Nanobody binding to a Pedobacter GIN domain protein

The binder covers a patch of strands and loops where hydrophobic side chains lie among charged and polar ones. This surface belongs to an auto-transporter adhesin head GIN domain-containing protein from Pedobacter, and the sequence may represent just one domain. All structures and outcomes here are computational predictions, with no experiment behind them.

Target: MDPKSLYIMKPLAPSTKLSIYLEDRSAFDMDIQNTSKDTLILKRANHKDQIIVKGKISISVDPKIDIEILNVSRKGIKPIVRIYNHKSKVVDEVSDIK

Starting nanobody: QVQLVESGGGLVQPRGSLRLSCAASGFISGFAAISWYRQAPGKEREMVSTIYIPVGKTNYSDSVKGRFTISRDNAKNTVYLHMNSLKPEDTAVYYCNALSPEEDPWGQGTQVTVSS

Predicted complex (target, then binder):
């Protein structure tokens, strides 16, 4: 049975980011749910940075676009990320904002 | 709404230095990020540098890393862009932007021209 969605629920400490792409760099859709009152920033190549407030946003990701979700607050945040309509393996990584 | 005013632009020699200021009419502590963008004639506006206000982390485009530094003075509600080793390619109008859930103001811009 093919899964239709992949969920990523990794905690983001302050000053860390979650990076997401497909191995083949193809397009996909994603939902990002910020479960906290604290601020997350969606960073996409060739796009202005976007605030993610408490609640859910849905975006379509063009091919070869890097996605980063930044925790720029002083508190840990555990966003719920849903990846769907993807054609290849999802790669995700938590790292420090440099 | 908070208003942003850029200043400090001008004509400078190659390898010169310049400090841009982005003065806010209100507290900058409520913003998630304050950024410098630039736009050269015939080009799209591009991010130059960002400071993430709550955590104090900074980010730079590859074209300016090692040459430019973003900083802030909370008492003056001002963000600076310290520009060193300037090149003709840095010639552009420089804009300040602040990002929050409630508002996303832009300044009017300040011209930086690096003579060839």
């Amino acid at each position: 049975m093919d899964p239709k969605s992949l969920y990523i629920m990794k905690p983001l400490a302050p000053s860390t980011k979650l990076s997401i792409y497909l191995e083949d760099r193809s397009a996909f859709d994603m939902d990002i749910q910020n479960t906290s009152k604290d601020t997350l920033i969606l960073k996409r190549a060739n796009h202005k940075d976007q605030i993610i407030v408490k609640g859910k946003i849905s975006i379509s990701v063009d091919p070869k676009i890097d996605i980063e979700i930044l925790n720029v607050s002083r508190k840990g945040i555990k966003p719920i990320v849903r990846i769907y309509n993807h054609k290849s393996k999802v790669v995700d990584e938590v790292s420090d904002i440099k | 709404q908070v208003q942003l005013v850029e200043s400090g632009g001008g004509l400078v020699q190659p390898r010169g230095s310049l400090r841009l200021s982005c003065a806010a009419s209100g507290f900058i502590s409520g913003f998630a990020a304050i950024s410098w963008y630039r736009q050269a004639p015939g080009k799209e506006r591009e991010m130059v540098s960002t400071i993430y206000i709550p955590v104090g982390k900074t980010n730079y485009s590859d074209s300016v890393k090692g040459r430019f530094t973003i900083s802030r003075d909370n008492a003056k509600n001002t963000v600076y862009l310290h520009m060193n080793s300037l090149k003709p390619e840095d010639t552009a109008v420089y804009y300040c932007n602040a990002l929050s859930p409630e508002e996303d103001p832009w300044g009017q811009g300040t011209q930086v021209t690096v003579s060839s």

Residues are numbered sequentially along each chain, not by an antibody scheme. The patch includes the target's Ile41, Lys43, Ile51 and Leu70 in strands, and Lys48, Asp49, Val53, Val72 and Ile97 in loops. Edits always refer to the binder. Each variant is built on, and compared with, the best design so far.

1. Y52I/T58S ranks far worse than the start. The binder's Tyr52, in CDR2, lies against the target's Ile41, Leu70, Val72 and Ile97, while Thr58 only grazes the target's Lys98. The variant has no reliable pose, so its contacts are unknown. Losing the broad aromatic ring is the likelier cause, though the edits are not separated.

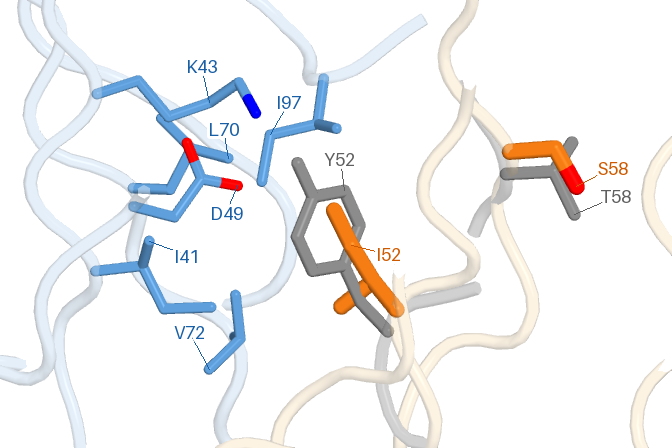
Y52I/T58S near the target's Ile41, Leu70, Val72 and Ile97, with old side chains gray, new ones orange and target residues blue. These views use one predicted model apiece and draw its polar contacts as dashes; the discussion ignores those that don't recur across predictions.

2. N97S/S100Y, in CDR3, is predicted to bind much more weakly. Ser97 keeps the hydrogen bond that Asn97 makes to the target's Lys48, and Tyr100, like the serine before it, hardly reaches the target's Ile51. The binder's Ala32 and Leu99 gain hydrophobic contacts while its Pro101 leaves the target's Val53. These shifts do not readily explain so large a drop.

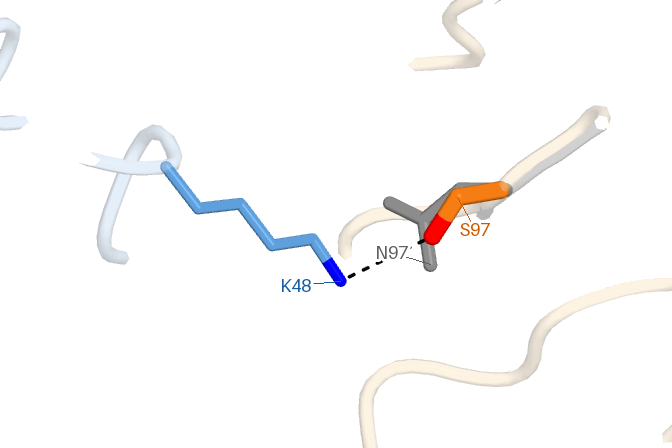
N97S beside the target's Lys48.

3. A32V/L99I ranks better and is carried forward. In CDR1, Ala32 only brushes the target, whereas Val32 packs against the target's Ile41 and Ile51, plausibly filling spare room between hydrophobic side chains. In CDR3, Ile99 keeps the leucine's contacts with the target's Asp49 and Ile51. The binder's Tyr52 loses touch with the target's Ile97. Valine offers the more visible explanation, but either edit could contribute.

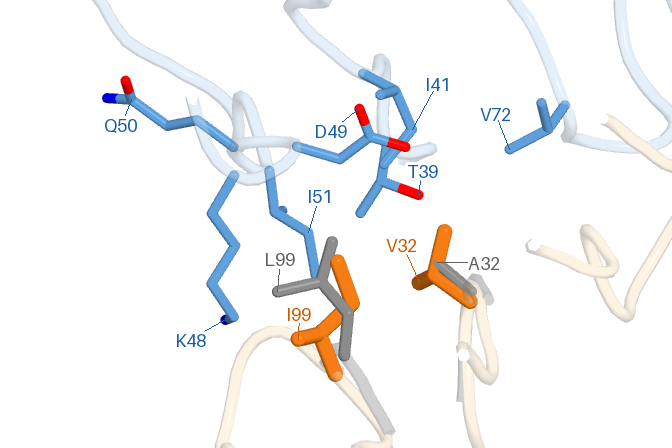
A32V/L99I with the target's Thr39, Ile41, Asp49 and Ile51.

4. Y52V/I99V is expected to hurt badly. In the best design so far, Tyr52 both rests on the target's Ile41, Leu70 and Val72 and hydrogen-bonds to its Lys43 and Asp49. Valine has neither that reach nor a hydroxyl, and Val99 shortens the side chain that meets the target's Asp49 and Ile51. No dependable pose emerges to show which loss matters more.

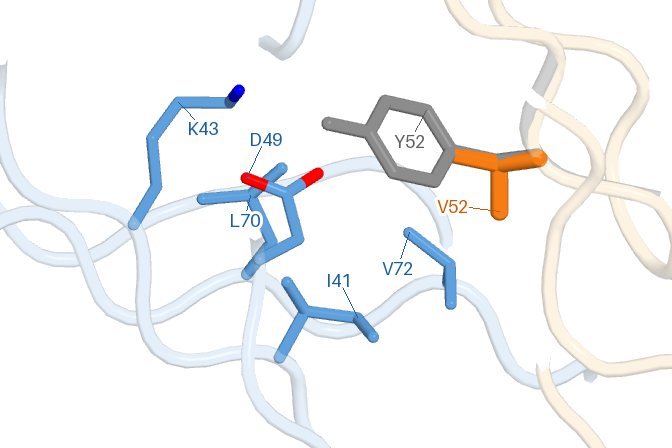
Y52V laid onto the earlier design's pose, near the target's Ile41, Lys43, Asp49, Leu70 and Val72.

5. With V32L/S100T, predicted binding is sharply reduced. Val32 fits against the target's Ile41 and Ile51, and the longer leucine may crowd that space. Threonine adds a branch at the binder's position 100, which scarcely touches the target and might instead influence the shape of CDR3. With the variant's placement uncertain, both ideas remain conjecture.

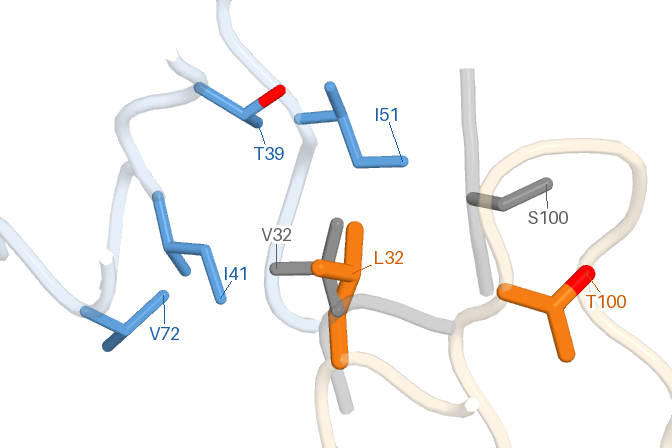
V32L/S100T near the target's Thr39, Ile41, Ile51 and Val72.

6. K57I/P101M ranks far worse. Ile57, in CDR2, preserves the lysine's contacts with the target's Ser15 and Ile97. In CDR3, Pro101 covers the target's Ile51 and Val53, but methionine keeps only Val53, and the binder's Asn97 loses its hydrogen bond to the target's Lys48. Removing the rigid proline may loosen the loop.

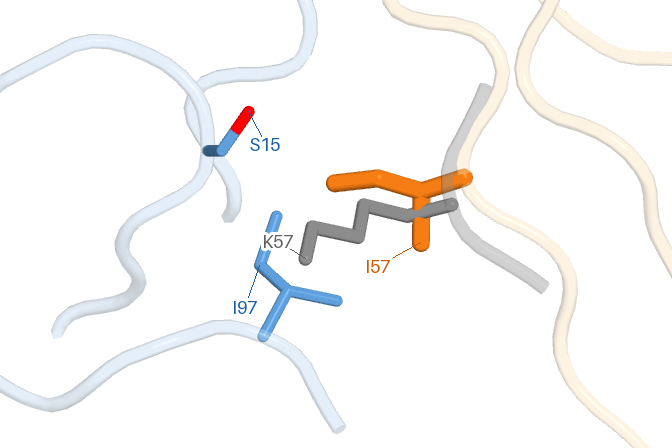
K57I beside the target's Ser15 and Ile97.

7. P54A/P101N is predicted to bind more weakly. Ala54, in CDR2, retains the backbone hydrogen bond to the target's Arg74 but gives up the proline's contact with the target's Val72. Asn101 only skims the target's Ile51 and Val53, a hydrophobic pair that a polar amide would suit poorly. Both edits remove packing, so either could be responsible.

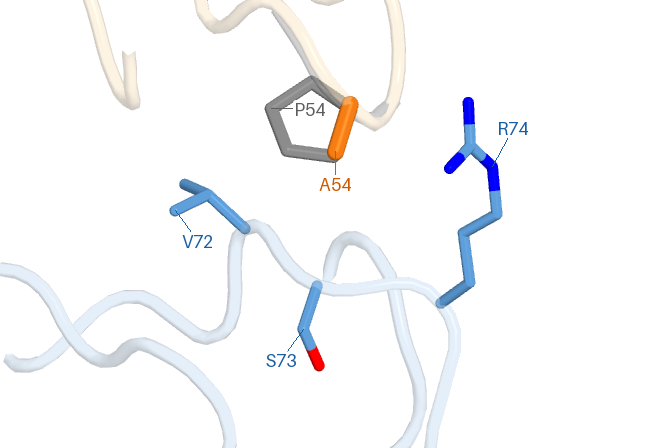
P54A with the target's Val72, Ser73 and Arg74.

8. Y52D/N97Y is predicted to be severely damaging, and the binder cannot be placed with confidence. Aspartate swaps the ring of Tyr52 for a short, charged group near the target's hydrophobic Ile41, Leu70 and Val72 and its acidic Asp49. Tyr97 puts a bulky ring where asparagine hydrogen-bonds to the target's Lys48. Either could disrupt the interface.

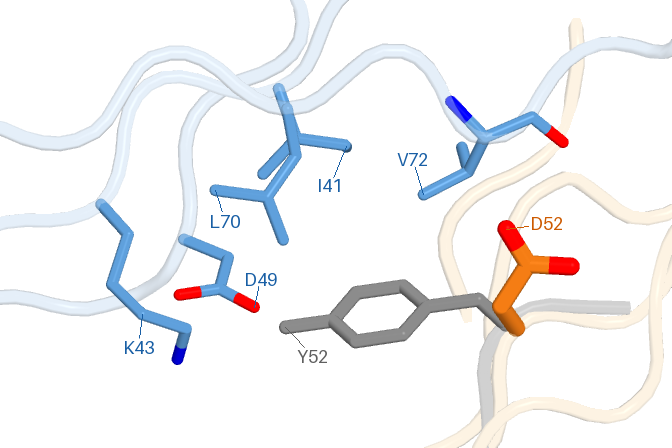
Y52D laid onto the earlier design's pose, near the target's Ile41, Lys43, Asp49, Leu70 and Val72.

9. Predicted binding is improved by K57V/N59T, and both CDR2 edits are kept. Val57 gives up the lysine's contact with the target's Ser15 but stays against the target's Ile97, a natural partner for a compact hydrocarbon. The binder's position 59 trades a glancing contact with the target's Lys43 for one with its Ile97. The gain may come from shedding a charge or from the preference of valine and threonine for extended backbone, since no new packing accounts for it.

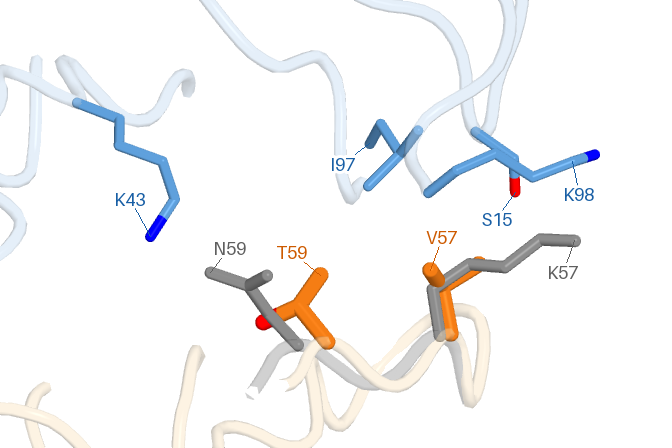
K57V/N59T with the target's Ser15, Lys43, Ile97 and Lys98.

10. G30R/V55I leaves predicted binding essentially unchanged and is not adopted. The binder's position 30, in CDR1, has no stable target contact as glycine or arginine. In CDR2, Val55 touches the target's Val72 and Ser73, and isoleucine extends this to Ser15 and Arg74. However, the binder's Pro54 loses the target's Val72, and its Asn97 loses the bond to the target's Lys48, so gains and losses may cancel.

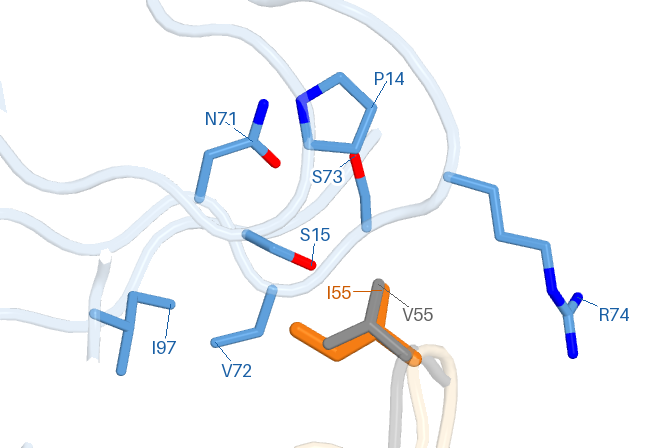
V55I among the target's Ser15, Val72, Ser73 and Arg74.

11. V57N/I99Y ranks far worse. Asn57 keeps the valine's contact with the target's Ile97 and adds packing and a hydrogen bond to its Ser15. Tyr99 keeps the isoleucine's contacts with the target's Asp49 and Ile51 and also hydrogen-bonds to Asp49. The contacts do not explain the decline, though burying polar groups can cost more than their new bonds repay.

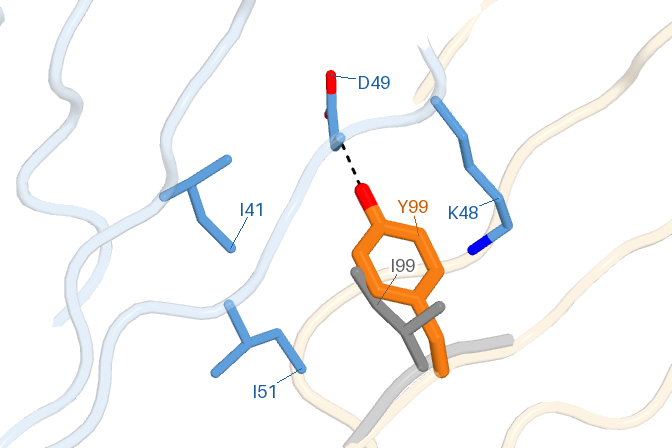
I99Y near the target's Ile41, Lys48, Asp49 and Ile51.

12. For Y52A/P54Y, predicted binding is greatly reduced, and no trustworthy pose is found. Alanine removes the ring and hydroxyl through which Tyr52 engages both the hydrophobic and charged parts of the patch. Tyr54 introduces a large ring where proline sits against the target's Val72 and bonds through its backbone to Arg74. An aromatic residue two positions along does not appear to substitute for Tyr52.

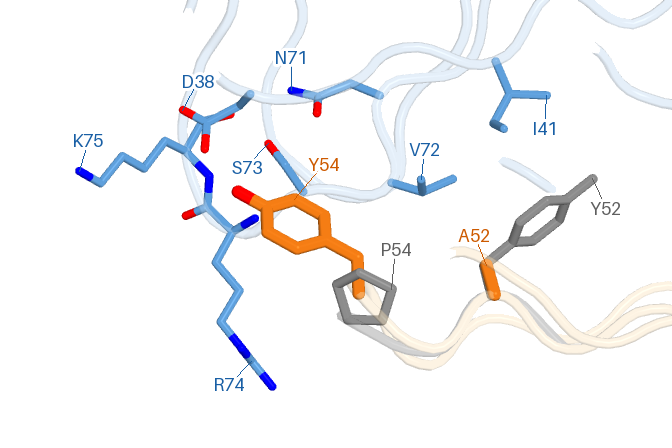
Y52A/P54Y laid onto the earlier design's pose, near the target's Ile41, Val72, Ser73 and Arg74.

13. S100N/D104S is expected to hurt considerably. Asn100 remains, like serine, at the fringe of the target's Ile51. Ser104 replaces the salt bridge from CDR3's Asp104 to the target's Lys48 with a neutral hydrogen bond, and the binder's Asn97 loses its bond to the same lysine. Leaving that positive charge without its acidic partner is a plausible cause.

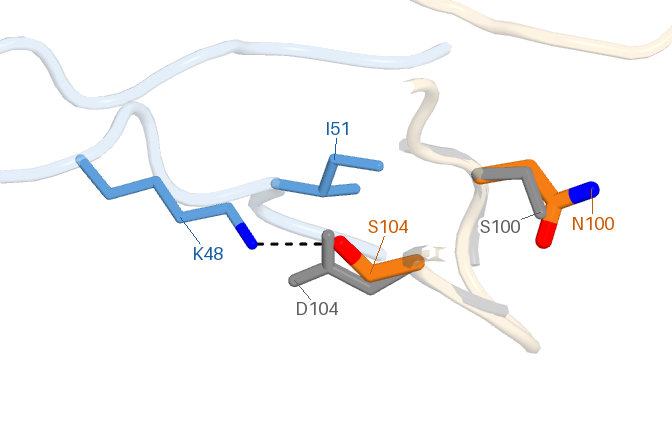
S100N/D104S with the target's Lys48 and Ile51.

14. V55S/I99Y is predicted to bind far more weakly. Ser55 exchanges the valine's packing on the target's Val72 for hydrogen bonds to that residue's backbone. Tyr99 adds a contact with the target's Lys48 and a bond to the backbone of its Asp49. Meanwhile, the binder's Tyr52, Pro54 and Pro101 lose their respective links to the target's Lys43, Val72 and Val53. As in variant 11, tyrosine at 99 accompanies a large drop, perhaps because its bulk disturbs the fit.

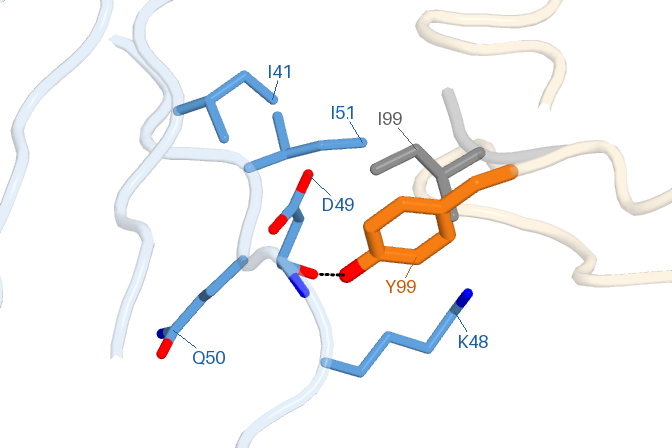
I99Y near the target's Lys48, Asp49, Gln50 and Ile51.

15. G30R/P54A is predicted to be advantageous and becomes the best design so far. Arg30 again finds no lasting partner. Ala54 keeps the backbone bond to the target's Arg74 while losing contact with its Val72, and the binder's Asn97 no longer bonds to the target's Lys48. The contacts leave the gain unexplained. Alanine's presence here does suggest that P101N is the costlier edit in variant 7, although the surrounding sequence differs.

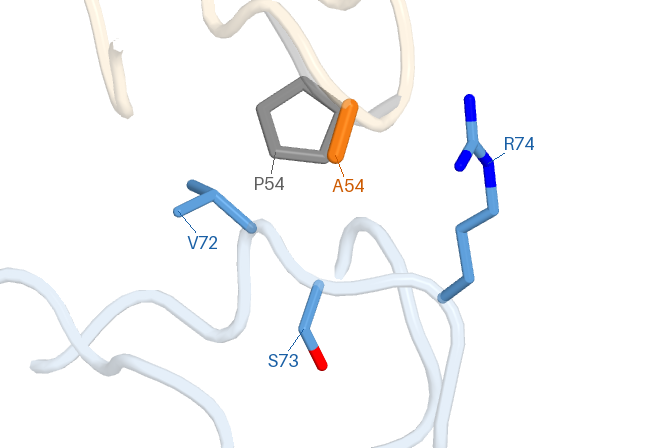
P54A beside the target's Val72, Ser73 and Arg74.

16. Y52D/V55I ranks far worse and yields no credible pose. Aspartate removes the tyrosine that bonds to the target's Lys43 and Asp49 and rests on its Leu70 and Val72. Ile55 enlarges the valine lying along the target's Val72, Ser73 and Arg74. Because V55I is tolerated in variant 10, suspicion falls mainly on Y52D.

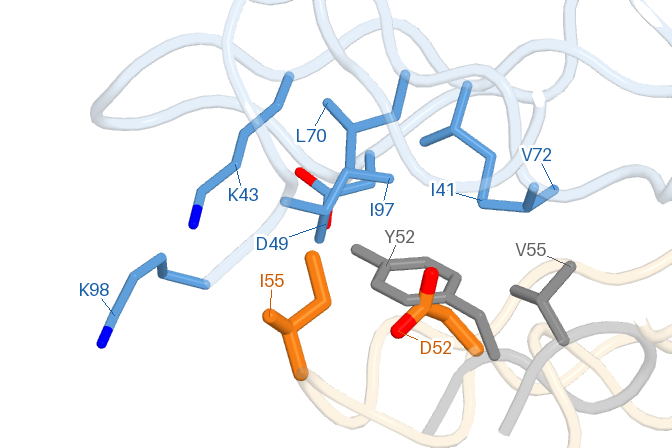
Y52D/V55I near the target's Ile41, Lys43, Asp49, Leu70 and Val72.

17. A54F/I99L reduces predicted binding. Phe54 keeps the backbone bond to the target's Arg74 but gains no packing for its size, and the neighboring Val55 loses contact with that arginine. Leu99 meets the target's Asp49 and Ile51 just as isoleucine does. The binder's Asn97 regains its bond to the target's Lys48, so that bond alone does not secure a better ranking.

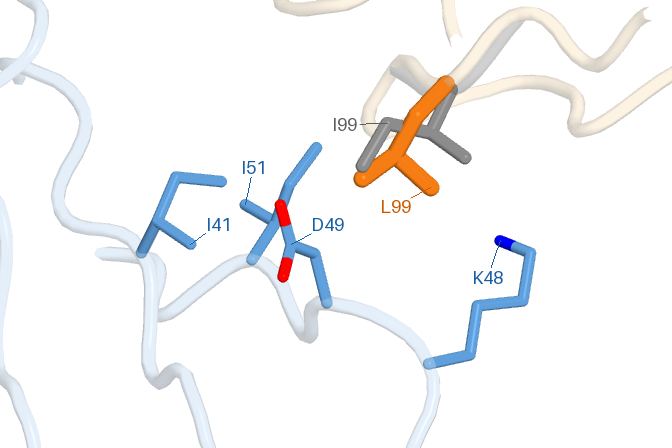
I99L with the target's Ile41, Lys48, Asp49 and Ile51.

18. V32T/N97Y is predicted to be highly damaging. Thr32 keeps the valine's contacts with the target's Ile41 and Ile51 but loses Thr39, and it brings a hydroxyl into hydrophobic surroundings. Tyr97 presses against the target's Lys48, which the asparagine hardly touches, and the binder's Asp104 loses its salt bridge to that lysine. The ring may displace the ion pair, though both edits could carry a cost.

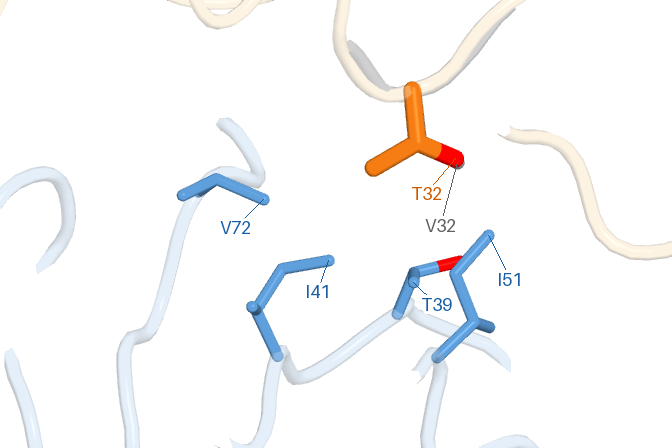
V32T near the target's Thr39, Ile41, Ile51 and Val72.

The best design overall is variant 15, carrying G30R/A32V/P54A/K57V/N59T/L99I. It ranks far better than the start, and its interface is modelled with confidence.

Final nanobody: QVQLVESGGGLVQPRGSLRLSCAASGFISRFVAISWYRQAPGKEREMVSTIYIAVGVTTYSDSVKGRFTISRDNAKNTVYLHMNSLKPEDTAVYYCNAISPEEDPWGQGTQVTVSS

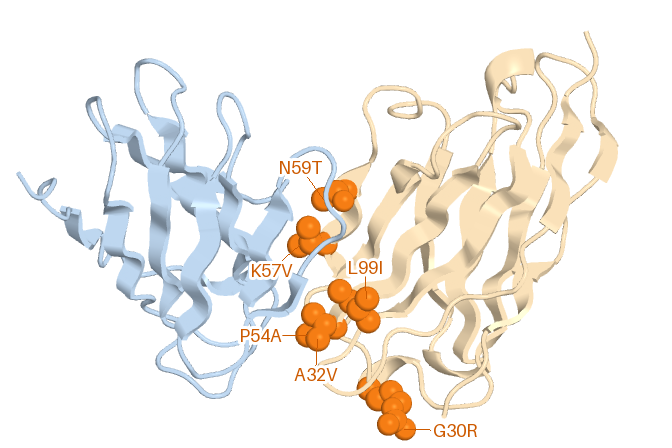
The final complex, with the target pale blue, the binder pale orange and side chains that differ from the start as orange spheres.

The predictions favor a binder that covers the hydrophobic patch with compact side chains and supplies partners for the charges around it. Tyr52 appears central, with its ring on the target's Leu70 and Val72 and hydrogen bonds to Lys43 and Asp49. Every variant replacing it loses a reliable pose. The binder's Val32 suits the target's Thr39, Ile41 and Ile51, while Ile99 covers the target's Asp49 and Ile51, and Pro101 its Ile51 and Val53. An acidic residue at binder position 104 is favored opposite the target's Lys48.

In CDR2, the predictions favor a small residue at 54 with its backbone bonded to the target's Arg74, valine or isoleucine at 55 along the target's Val72 to Arg74, and valine at 57 against the target's Ile97. Arg30 and Thr59 belong to improved variants but have no clear interface role.

The predictions argue against aromatic residues at binder positions 54, 97 and 99, leucine at 32, and polar replacements at 32, 55, 57 and 101. Every variant that replaces Ser100 also ranks far worse, despite its marginal contact. Since all edits come in pairs, these preferences are inferences, but across them added hydrogen bonds are a poor guide to predicted binding.